Mutating a minibinder against a ParB/Sulfiredoxin domain-containing protein

The target was a ParB/Sulfiredoxin domain-containing protein from an Anaerolineae bacterium.

Target sequence: MINYLLAREMAGQSGLVEPRTQLELVAAAHNLFNQALFRGKWTRLKGWVSRRSPHLLNLKDVSAKRVIASRHSVGTRVVEINKIQGSSGRVNDFDINFNPVQEHTEHRWQNIAKAYLTGITLPPVKLIEIDDTYFVEDGHHRVSVAKALGQLDIDAEVTVWDYLKPSQPSALQPVCSQCCSSLLKGQLCCS

Starting binder sequence: DDEDELRELAREITEFIRRRLRRNGYSDEDIDIYIKIFEIMVMAAYNGGDSEEAFEALIRLLA

In silico complex, binder last:
């Protein structure tokens, strides 16, 4: 439903909801890609100028900072696209907003765009969740196209990675005459 | 060199604009005008100014 309404709005500007001819469909997908690619290239340049990173978070870099205690699937969910800020492997193919930045992605990106524009249900993407942030494991082009079409969320199979959590913040350690750390087994609190 | 990377990015985008506008049938004279608009966009962003009108004009031409 959302893809259908958005595709009508983007493709037509006329407000009509019609099956598109094959030629019009190819042209619409091509135009969407060119616009998304320009946005991606502009985001890179603007990020350099404003000293803000235009790049997706790299899962390997983020996960290297902590010890991962567990990984578990939570099934299929609807995920806000704005929370998808990283990738497990394609950090150079898309910018922080999931715009394409490379022309060689054109064919696959356009094929996904045509699927969205014709209302074909695409399978859920695969995401890894860490601390309320999501990293794309599979489905980078689907995320990119969905965002270019103005979609706010996407269906995703989500795997949660849990870190070993740090203990009590150290700011409480110096005043521990009243804090409740009742146990000598590594807990120090006013207990 | 930081400014060398910015110039390379701007050149890459300029070549992209030229290729797409040529394909869309624009003359080299018109394309040069639109490249100047892009250059103004870059200067506006560099100086913290507003580049949204130029951006919207260019993105429509690339369709």
């Amino acid at each position: 439903m959302i893809n259908y309404l958005l595709a009508r709005e983007m493709a037509g500007q006329s407000g009509l909801v019609e099956p598109r001819t094959q030629l019009e469909l190819v042209a619409a997908a091509h135009n969407l890609f060119n616009q998304a690619l320009f946005r991606g290239k502009w985001t890179r340049l603007k990020g350099w100028v404003s000293r803000r990173s235009p790049h997706l978070l790299n899962l390997k870099d983020v996960s290297a900072k902590r010890v991962i205690a567990s990984r578990h699937s939570v099934g299929t969910r609807v995920v806000e696209i704005n929370k998808i800020q990283g990738s497990s492997g394609r950090v150079n193919d898309f910018d922080i907003n999931f715009n394409p930045v490379q022309e060689h992605t054109e064919h696959r990106w356009q094929n996904i765009a045509k699927a969205y524009l014709t209302g074909i249900t695409l399978p859920p993407v695969k995401l890894i969740e860490i601390d309320d942030t999501y990293f794309v494991e599979d489905g980078h082009h689907r995320v990119s196209v969905a965002k270019a079409l103005g979609q706010l969320d996407i269906d995703a199979e989500v795997t949660v990675w849990d870190y070993l959590k740090p203990s009590q913040p150290s700011a409480l350690q110096p005043v521990c005459s009243q804090c409740c750390s009742s146990l000598l087994k590594g807990q120090l609190c006013c207990s | 060199d930081d400014e060398d990377e910015l110039r390379e990015l701007a050149r890459e985008i300029t070549e992209f604009i030229r290729r797409r506008l040529r394909r869309n049938g624009y003359s080299d004279e018109d394309i040069d005008i639109y490249i100047k608009i892009f250059e103004i966009m870059v200067m506006a962003a560099y100086n913290g100014g507003d580049s949204e009108e130029a951006f919207e004009a260019l993105i429509r031409l690339l369709a």

All structures and outcomes here came from prediction, and none from measurement.

Mutant 1 carried A10->R and A63->S, and was predicted to hold the target more firmly than the starting binder. In the binder's first helix, A10 had only grazed target L45, whereas the longer arginine lay against it. At the C-terminus, A63 had been loosely near target N31 and Q35, and the serine hydroxyl added a hydrogen bond to Q35. Binder L6 lost contact with target L45, and binder R20 stopped resting on target N34. Either mutation could have supplied the gain. Both were kept, and this became the working design.

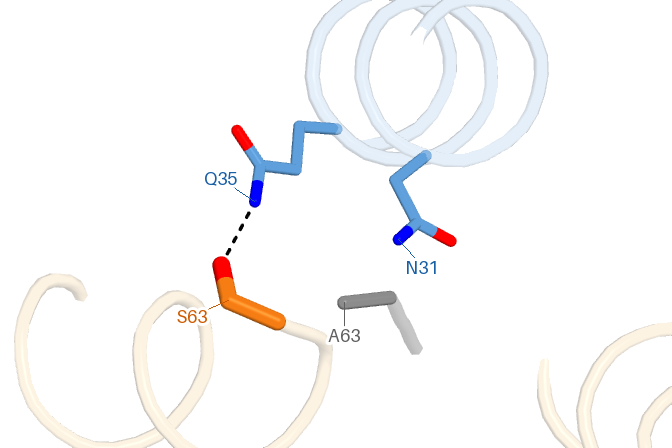
A63->S beside target N31 and Q35, with the old side chain in gray, the new one in orange and target residues in blue. Throughout, dashed lines are the polar contacts of just the one model drawn; a bond that most other predictions lack is treated as absent in the text.

Mutant 2 combined F38->K and V42->L, which made for a far worse predicted binder. In the second helix, binder F38 had rested on target W42, and binder V42 on target L45. The mutant could not be placed reliably on the target, so its contacts were unknown. Putting a charge into this hydrophobic patch was a plausible cause, though crowding by the larger leucine could not be excluded. Neither mutation was kept.

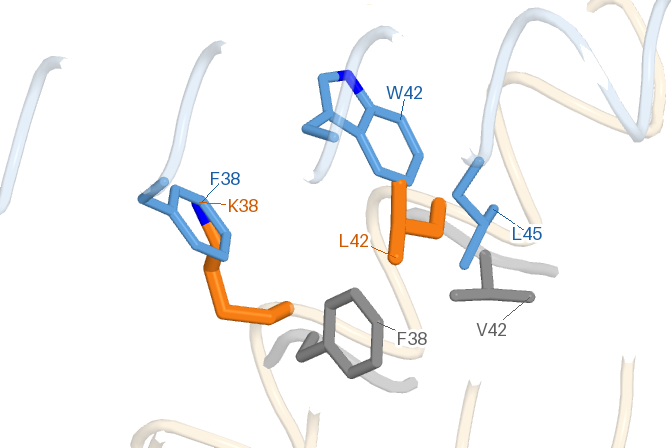
V42->L and F38->K near target F38, W42 and L45, with the mutant laid onto the earlier design's pose.

Mutant 3, with R19->Y and S51->G, was predicted to bind far worse than the working design. Binder R19, in the first helix, had formed a salt bridge with target E103, while binder S51, in a loop, had just brushed target W42. Again no trustworthy binding position emerged. Tyrosine lacks the charge for that bridge, and glycine may have loosened the loop, but the two effects could not be separated. Both were dropped.

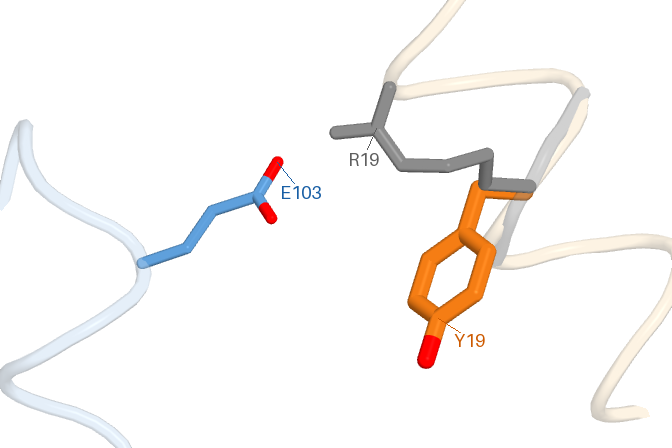
R19->Y near target E103, with the mutant laid onto the earlier design's pose.

Mutant 4 had F16->Y alone, and the model expected diminished binding. From the first helix, the phenylalanine had reached target L37, F38 and K41. Tyrosine retained only target F38, although binder L6 regained target L45. The added hydroxyl, which costs energy to bury without a partner, probably suited this largely nonpolar spot poorly. F16 stayed.

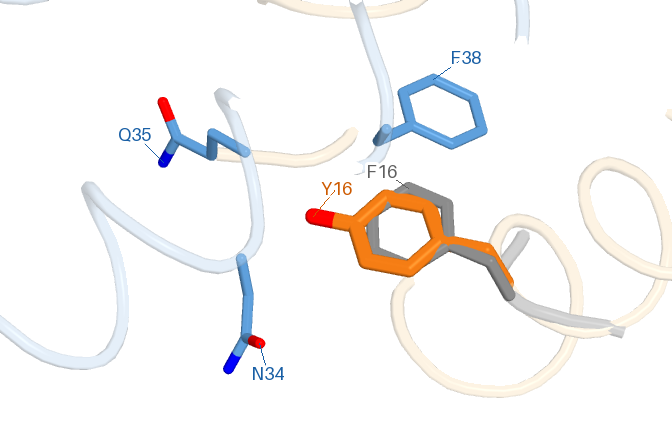
F16->Y with target N34, Q35 and F38, the old binder laid onto the new pose.

Mutant 5 paired F16->I with F55->W, and predicted engagement of the target was reduced. Isoleucine kept target F38 and K41 but missed L37. In the third helix, binder F55 had sat against target F38, R39 and W42, whereas the bulkier tryptophan met W42 and K46. The binder shifted on the target. Its I13 reached target W42, and its R20 found target F38 and the backbone of N34, but the salt bridge to target E103 broke, and binder M41 and V42 came away from target W42 and L45. The new contacts apparently did not repay those losses. Neither mutation was retained.

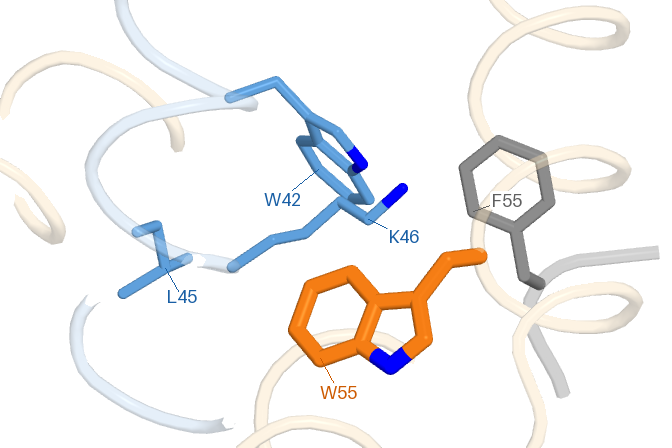
F55->W with target W42, L45 and K46, the old binder laid onto the new pose.

With D2->N and L58->I, mutant 6 gripped the target more firmly in the prediction. Both mutations were conservative and kept their partners: binder N2, at the start of the first helix, still touched target W48, and binder I58, in the third, still touched target F38. Elsewhere, binder L6 returned to target L45, binder R20 settled against target N34, and the backbone of binder I59 hydrogen-bonded to target Q35. This suggested a subtly better fit, attributable to neither mutation alone. Mutant 6 became the working design.

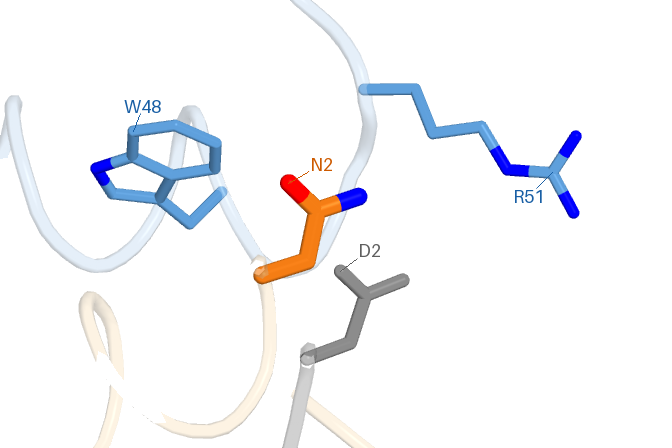
D2->N beside target W48 and R51.

In mutant 7, L6->V made for a better predicted binder. Leucine, in the first helix, had contacted target L45 and V49, and the smaller valine contacted these and W48 as well. Binder N2 gained a hydrogen bond to the backbone of target W48, and binder F38 reached target L45, while binder V42 and A45 lost target L45 and W42, respectively. A side chain branched close to the backbone seemed to nest better in this hydrophobic cluster. V6 was carried forward.

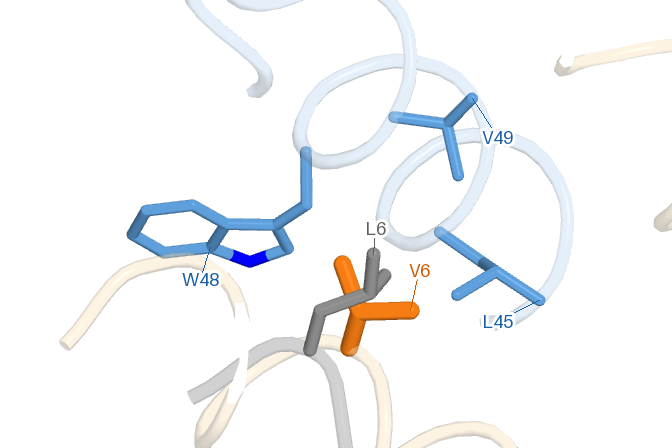
L6->V among target L45, W48 and V49.

Mutant 8, with S51->V and R60->P, was predicted to bind about as well as the working design. Valine turned the loop's glancing contact with target W42 into real packing, and binder A45 regained that ring. Binder R60, in the third helix, had had no consistent partner, and proline only skimmed target Q35. Meanwhile, binder R20 lost its hydrogen bond to target N34 and its salt bridge to target E106, and binder M41 left target F38. Gains and losses may have cancelled, with proline possibly straining the helix. Neither mutation was adopted.

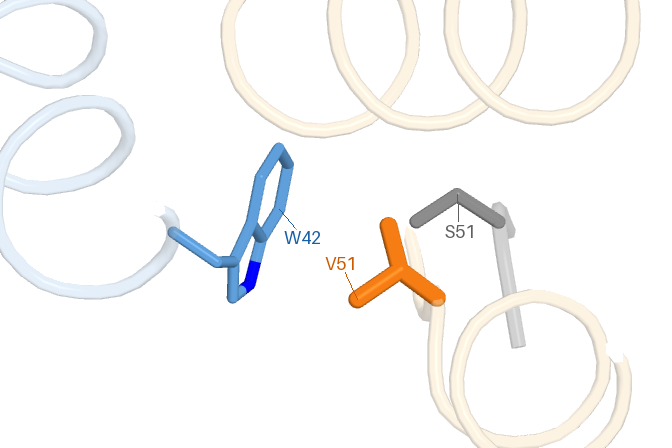
S51->V next to target W42.

Given R19->W in mutant 9, the model expected weaker binding. The salt bridge to target E103 disappeared, and tryptophan found no lasting contact in its place. Binder R20 also lost its bridge to target E106, and binder L62 lost target N34. This single mutation suggested that position 19 needed a positive charge, which a large aromatic ring could not replace, consistent with the tyrosine in mutant 3. R19 was retained.

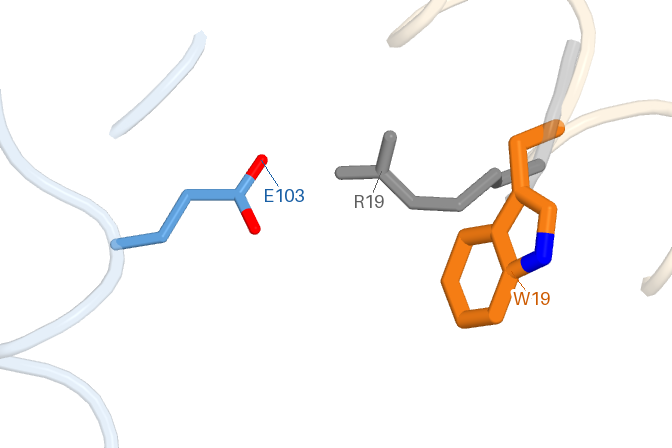
R19->W near target E103.

Mutant 10 carried R20->V, and predicted engagement improved. This first-helix arginine had lain against target N34, hydrogen-bonded to it and formed a salt bridge with target E106. Valine merely grazed N34, and binder N2 also lost its hydrogen bond to the backbone of target W48. The contacts did not explain the gain, but the bridge at position 20 appeared dispensable in a way that the one at position 19 was not. V20 entered the working design.

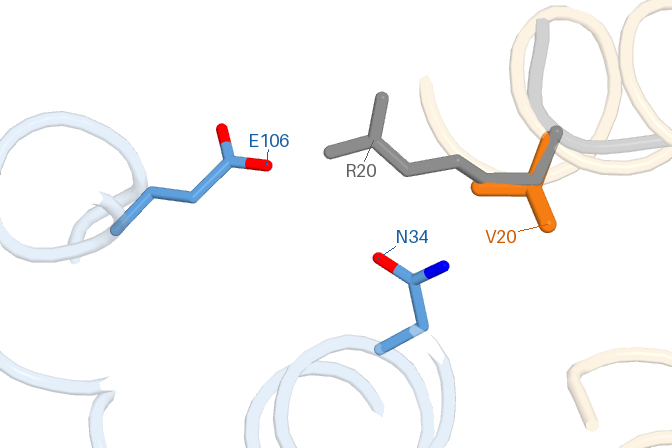
R20->V with target N34 and E106.

With Y46->L and F55->L, mutant 11 held the target less firmly in the model. At position 46, in the second helix, leucine touched target V49 as tyrosine had. At position 55, it kept target F38 and W42 but lost R39. Binder L9 came off target K41 and W48, and binder A45 moved from target V49 to W42. A new salt bridge from binder E56 to target R39 and a contact between the two chains' F38 residues did not compensate. The lost aromatic surface may have mattered at either position. Both mutations were discarded.

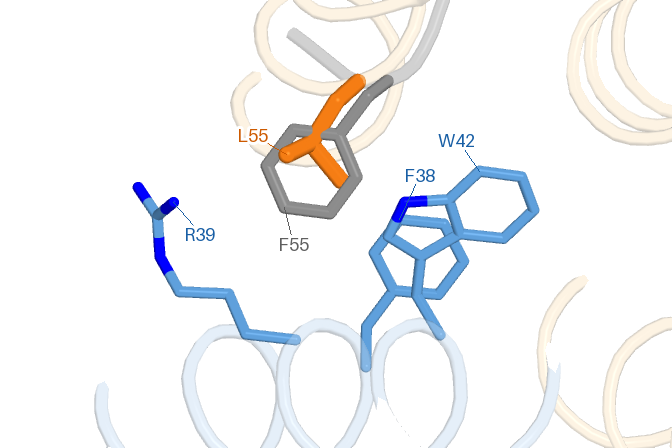
F55->L against target F38, R39 and W42.

In mutant 12, V20->Q left the predicted binding essentially unchanged. Glutamine restored the packing and hydrogen bond with target N34 that valine lacked. Binder L62 gained target Q35, while binder F16 lost target F38. Since a small nonpolar residue and a longer polar one performed alike, the earlier gain probably came from removing arginine more than from anything particular to valine. V20 stayed.

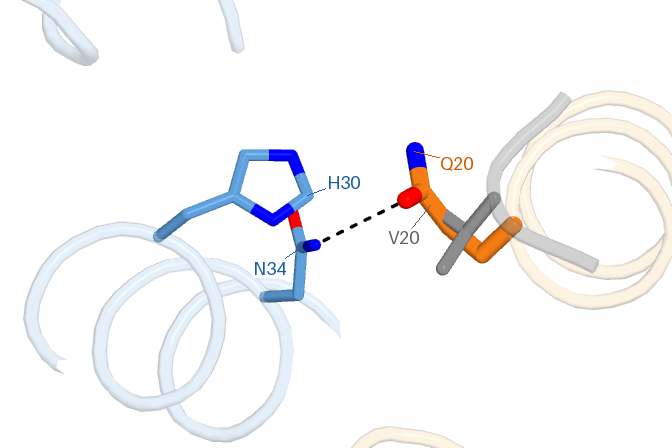
V20->Q near target H30 and N34.

Mutant 13 combined E5->Q and L9->A in the first helix, and was predicted to bind much like the working design. Glutamine rested on target W48 just as glutamate had. Alanine kept target L45 and W48 but no longer reached K41 and R44. Those outer contacts and the charge at position 5 thus seemed to matter little, unless one mutation masked the other. Neither was kept.

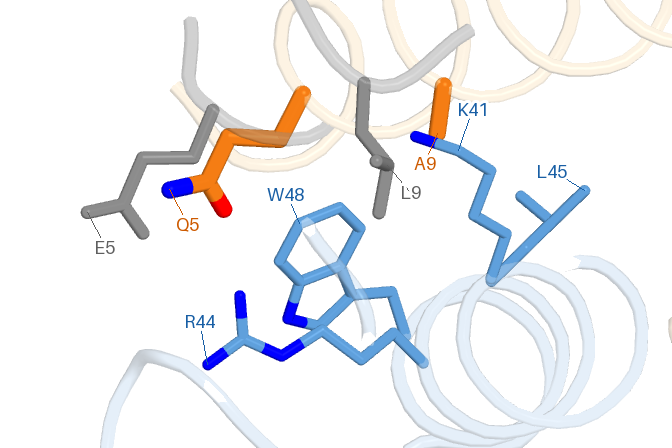
L9->A and E5->Q with target K41, R44, L45 and W48.

Given F38->I and Y46->M in mutant 14, the model expected greatly diminished binding. Binder F38 had spanned target W42 and L45, but isoleucine made no stable target contact. Methionine touched target L45, where tyrosine had touched V49. Binder V6 lost target L45 and V49, and binder L9 lost target K41. There were gains, with binder E12 forming a salt bridge to target R44, and binder F16 and A45 meeting target K41 and W42. As in mutant 2, a large drop accompanied removal of the ring at binder position 38, though each time alongside another mutation. The working design stood.

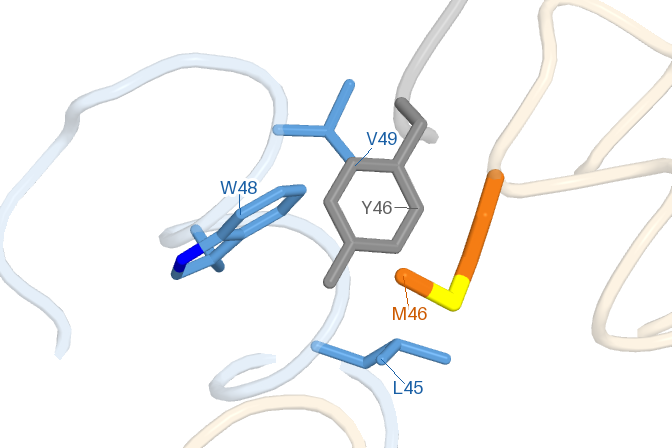
Y46->M near target L45, W48 and V49.

Mutant 15 had V6->I, and predicted engagement was comparable to that of the working design. Isoleucine met the same target residues as valine: L45, W48 and V49. Both branch at the beta carbon, unlike leucine, which suggested that shape counted for more than size here. V6 was left in place.

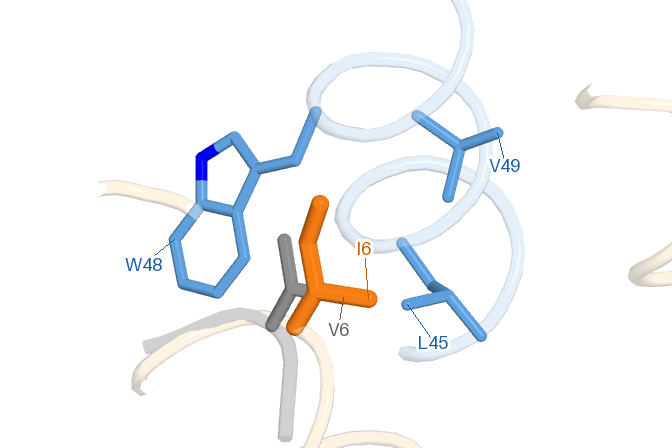
V6->I among target L45, W48 and V49.

With Y46->L and L62->T, mutant 16 was predicted to hold the target much less firmly. Binder L46 again kept target V49. Near the end of the third helix, binder L62 had covered target N34 and F38, whereas the smaller, polar threonine only brushed target Q35. The backbone of binder I59 lost its hydrogen bond to Q35. As in mutant 11, which shared Y46->L, binder L9 left target K41 and binder A45 moved from target V49 to W42. The larger drop here pointed to the uncovering of target F38, although L62->T was never tried alone. Both mutations were dropped.

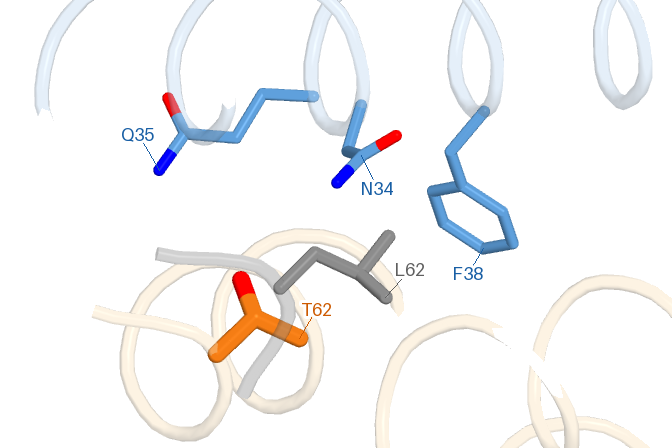
L62->T with target N34, Q35 and F38.

The best design overall was mutant 10, which carried D2->N, L6->V, A10->R, R20->V, L58->I and A63->S. It was predicted to bind far better than the starting binder, with a confidently modelled interface.

Final binder sequence: DNEDEVRELRREITEFIRRVLRRNGYSDEDIDIYIKIFEIMVMAAYNGGDSEEAFEAIIRLLS

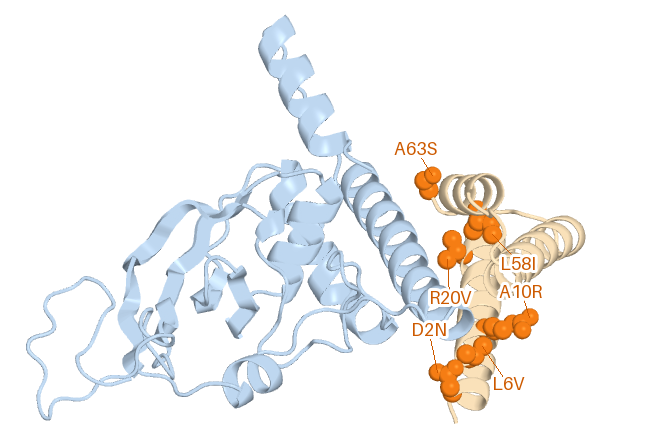
The whole final complex, with the target in pale blue, the binder in pale orange and the side chains that differ from the start as orange spheres.

Taken together, the predictions favored hydrophobic cover along the target's helical face. Target F38 was surrounded by binder I13, F16, I17, M41, F55, I58, I59 and L62. Target W42 was met by binder F38, M41 and F55, and target L45, W48 and V49 were best served by valine or isoleucine at binder position 6, with L9, R10 and Y46 alongside. Phenylalanine was preferred to tyrosine at binder position 16. The results also supported keeping binder F38, Y46, F55 and L62, though that evidence came only from paired mutations.

Among the polar contacts, the predictions favored arginine at binder position 19, opposite target E103, and a neutral valine or glutamine at position 20. The salt bridge from binder E12 to target K41 was present in the final design but was never tested directly. The changes to avoid, as modelled, were an aromatic residue in place of binder R19, charged or polar groups in the hydrophobic center, and replacement of the aromatic rings facing target F38 and W42. An added hydrogen bond or salt bridge did not by itself make for better predicted binding.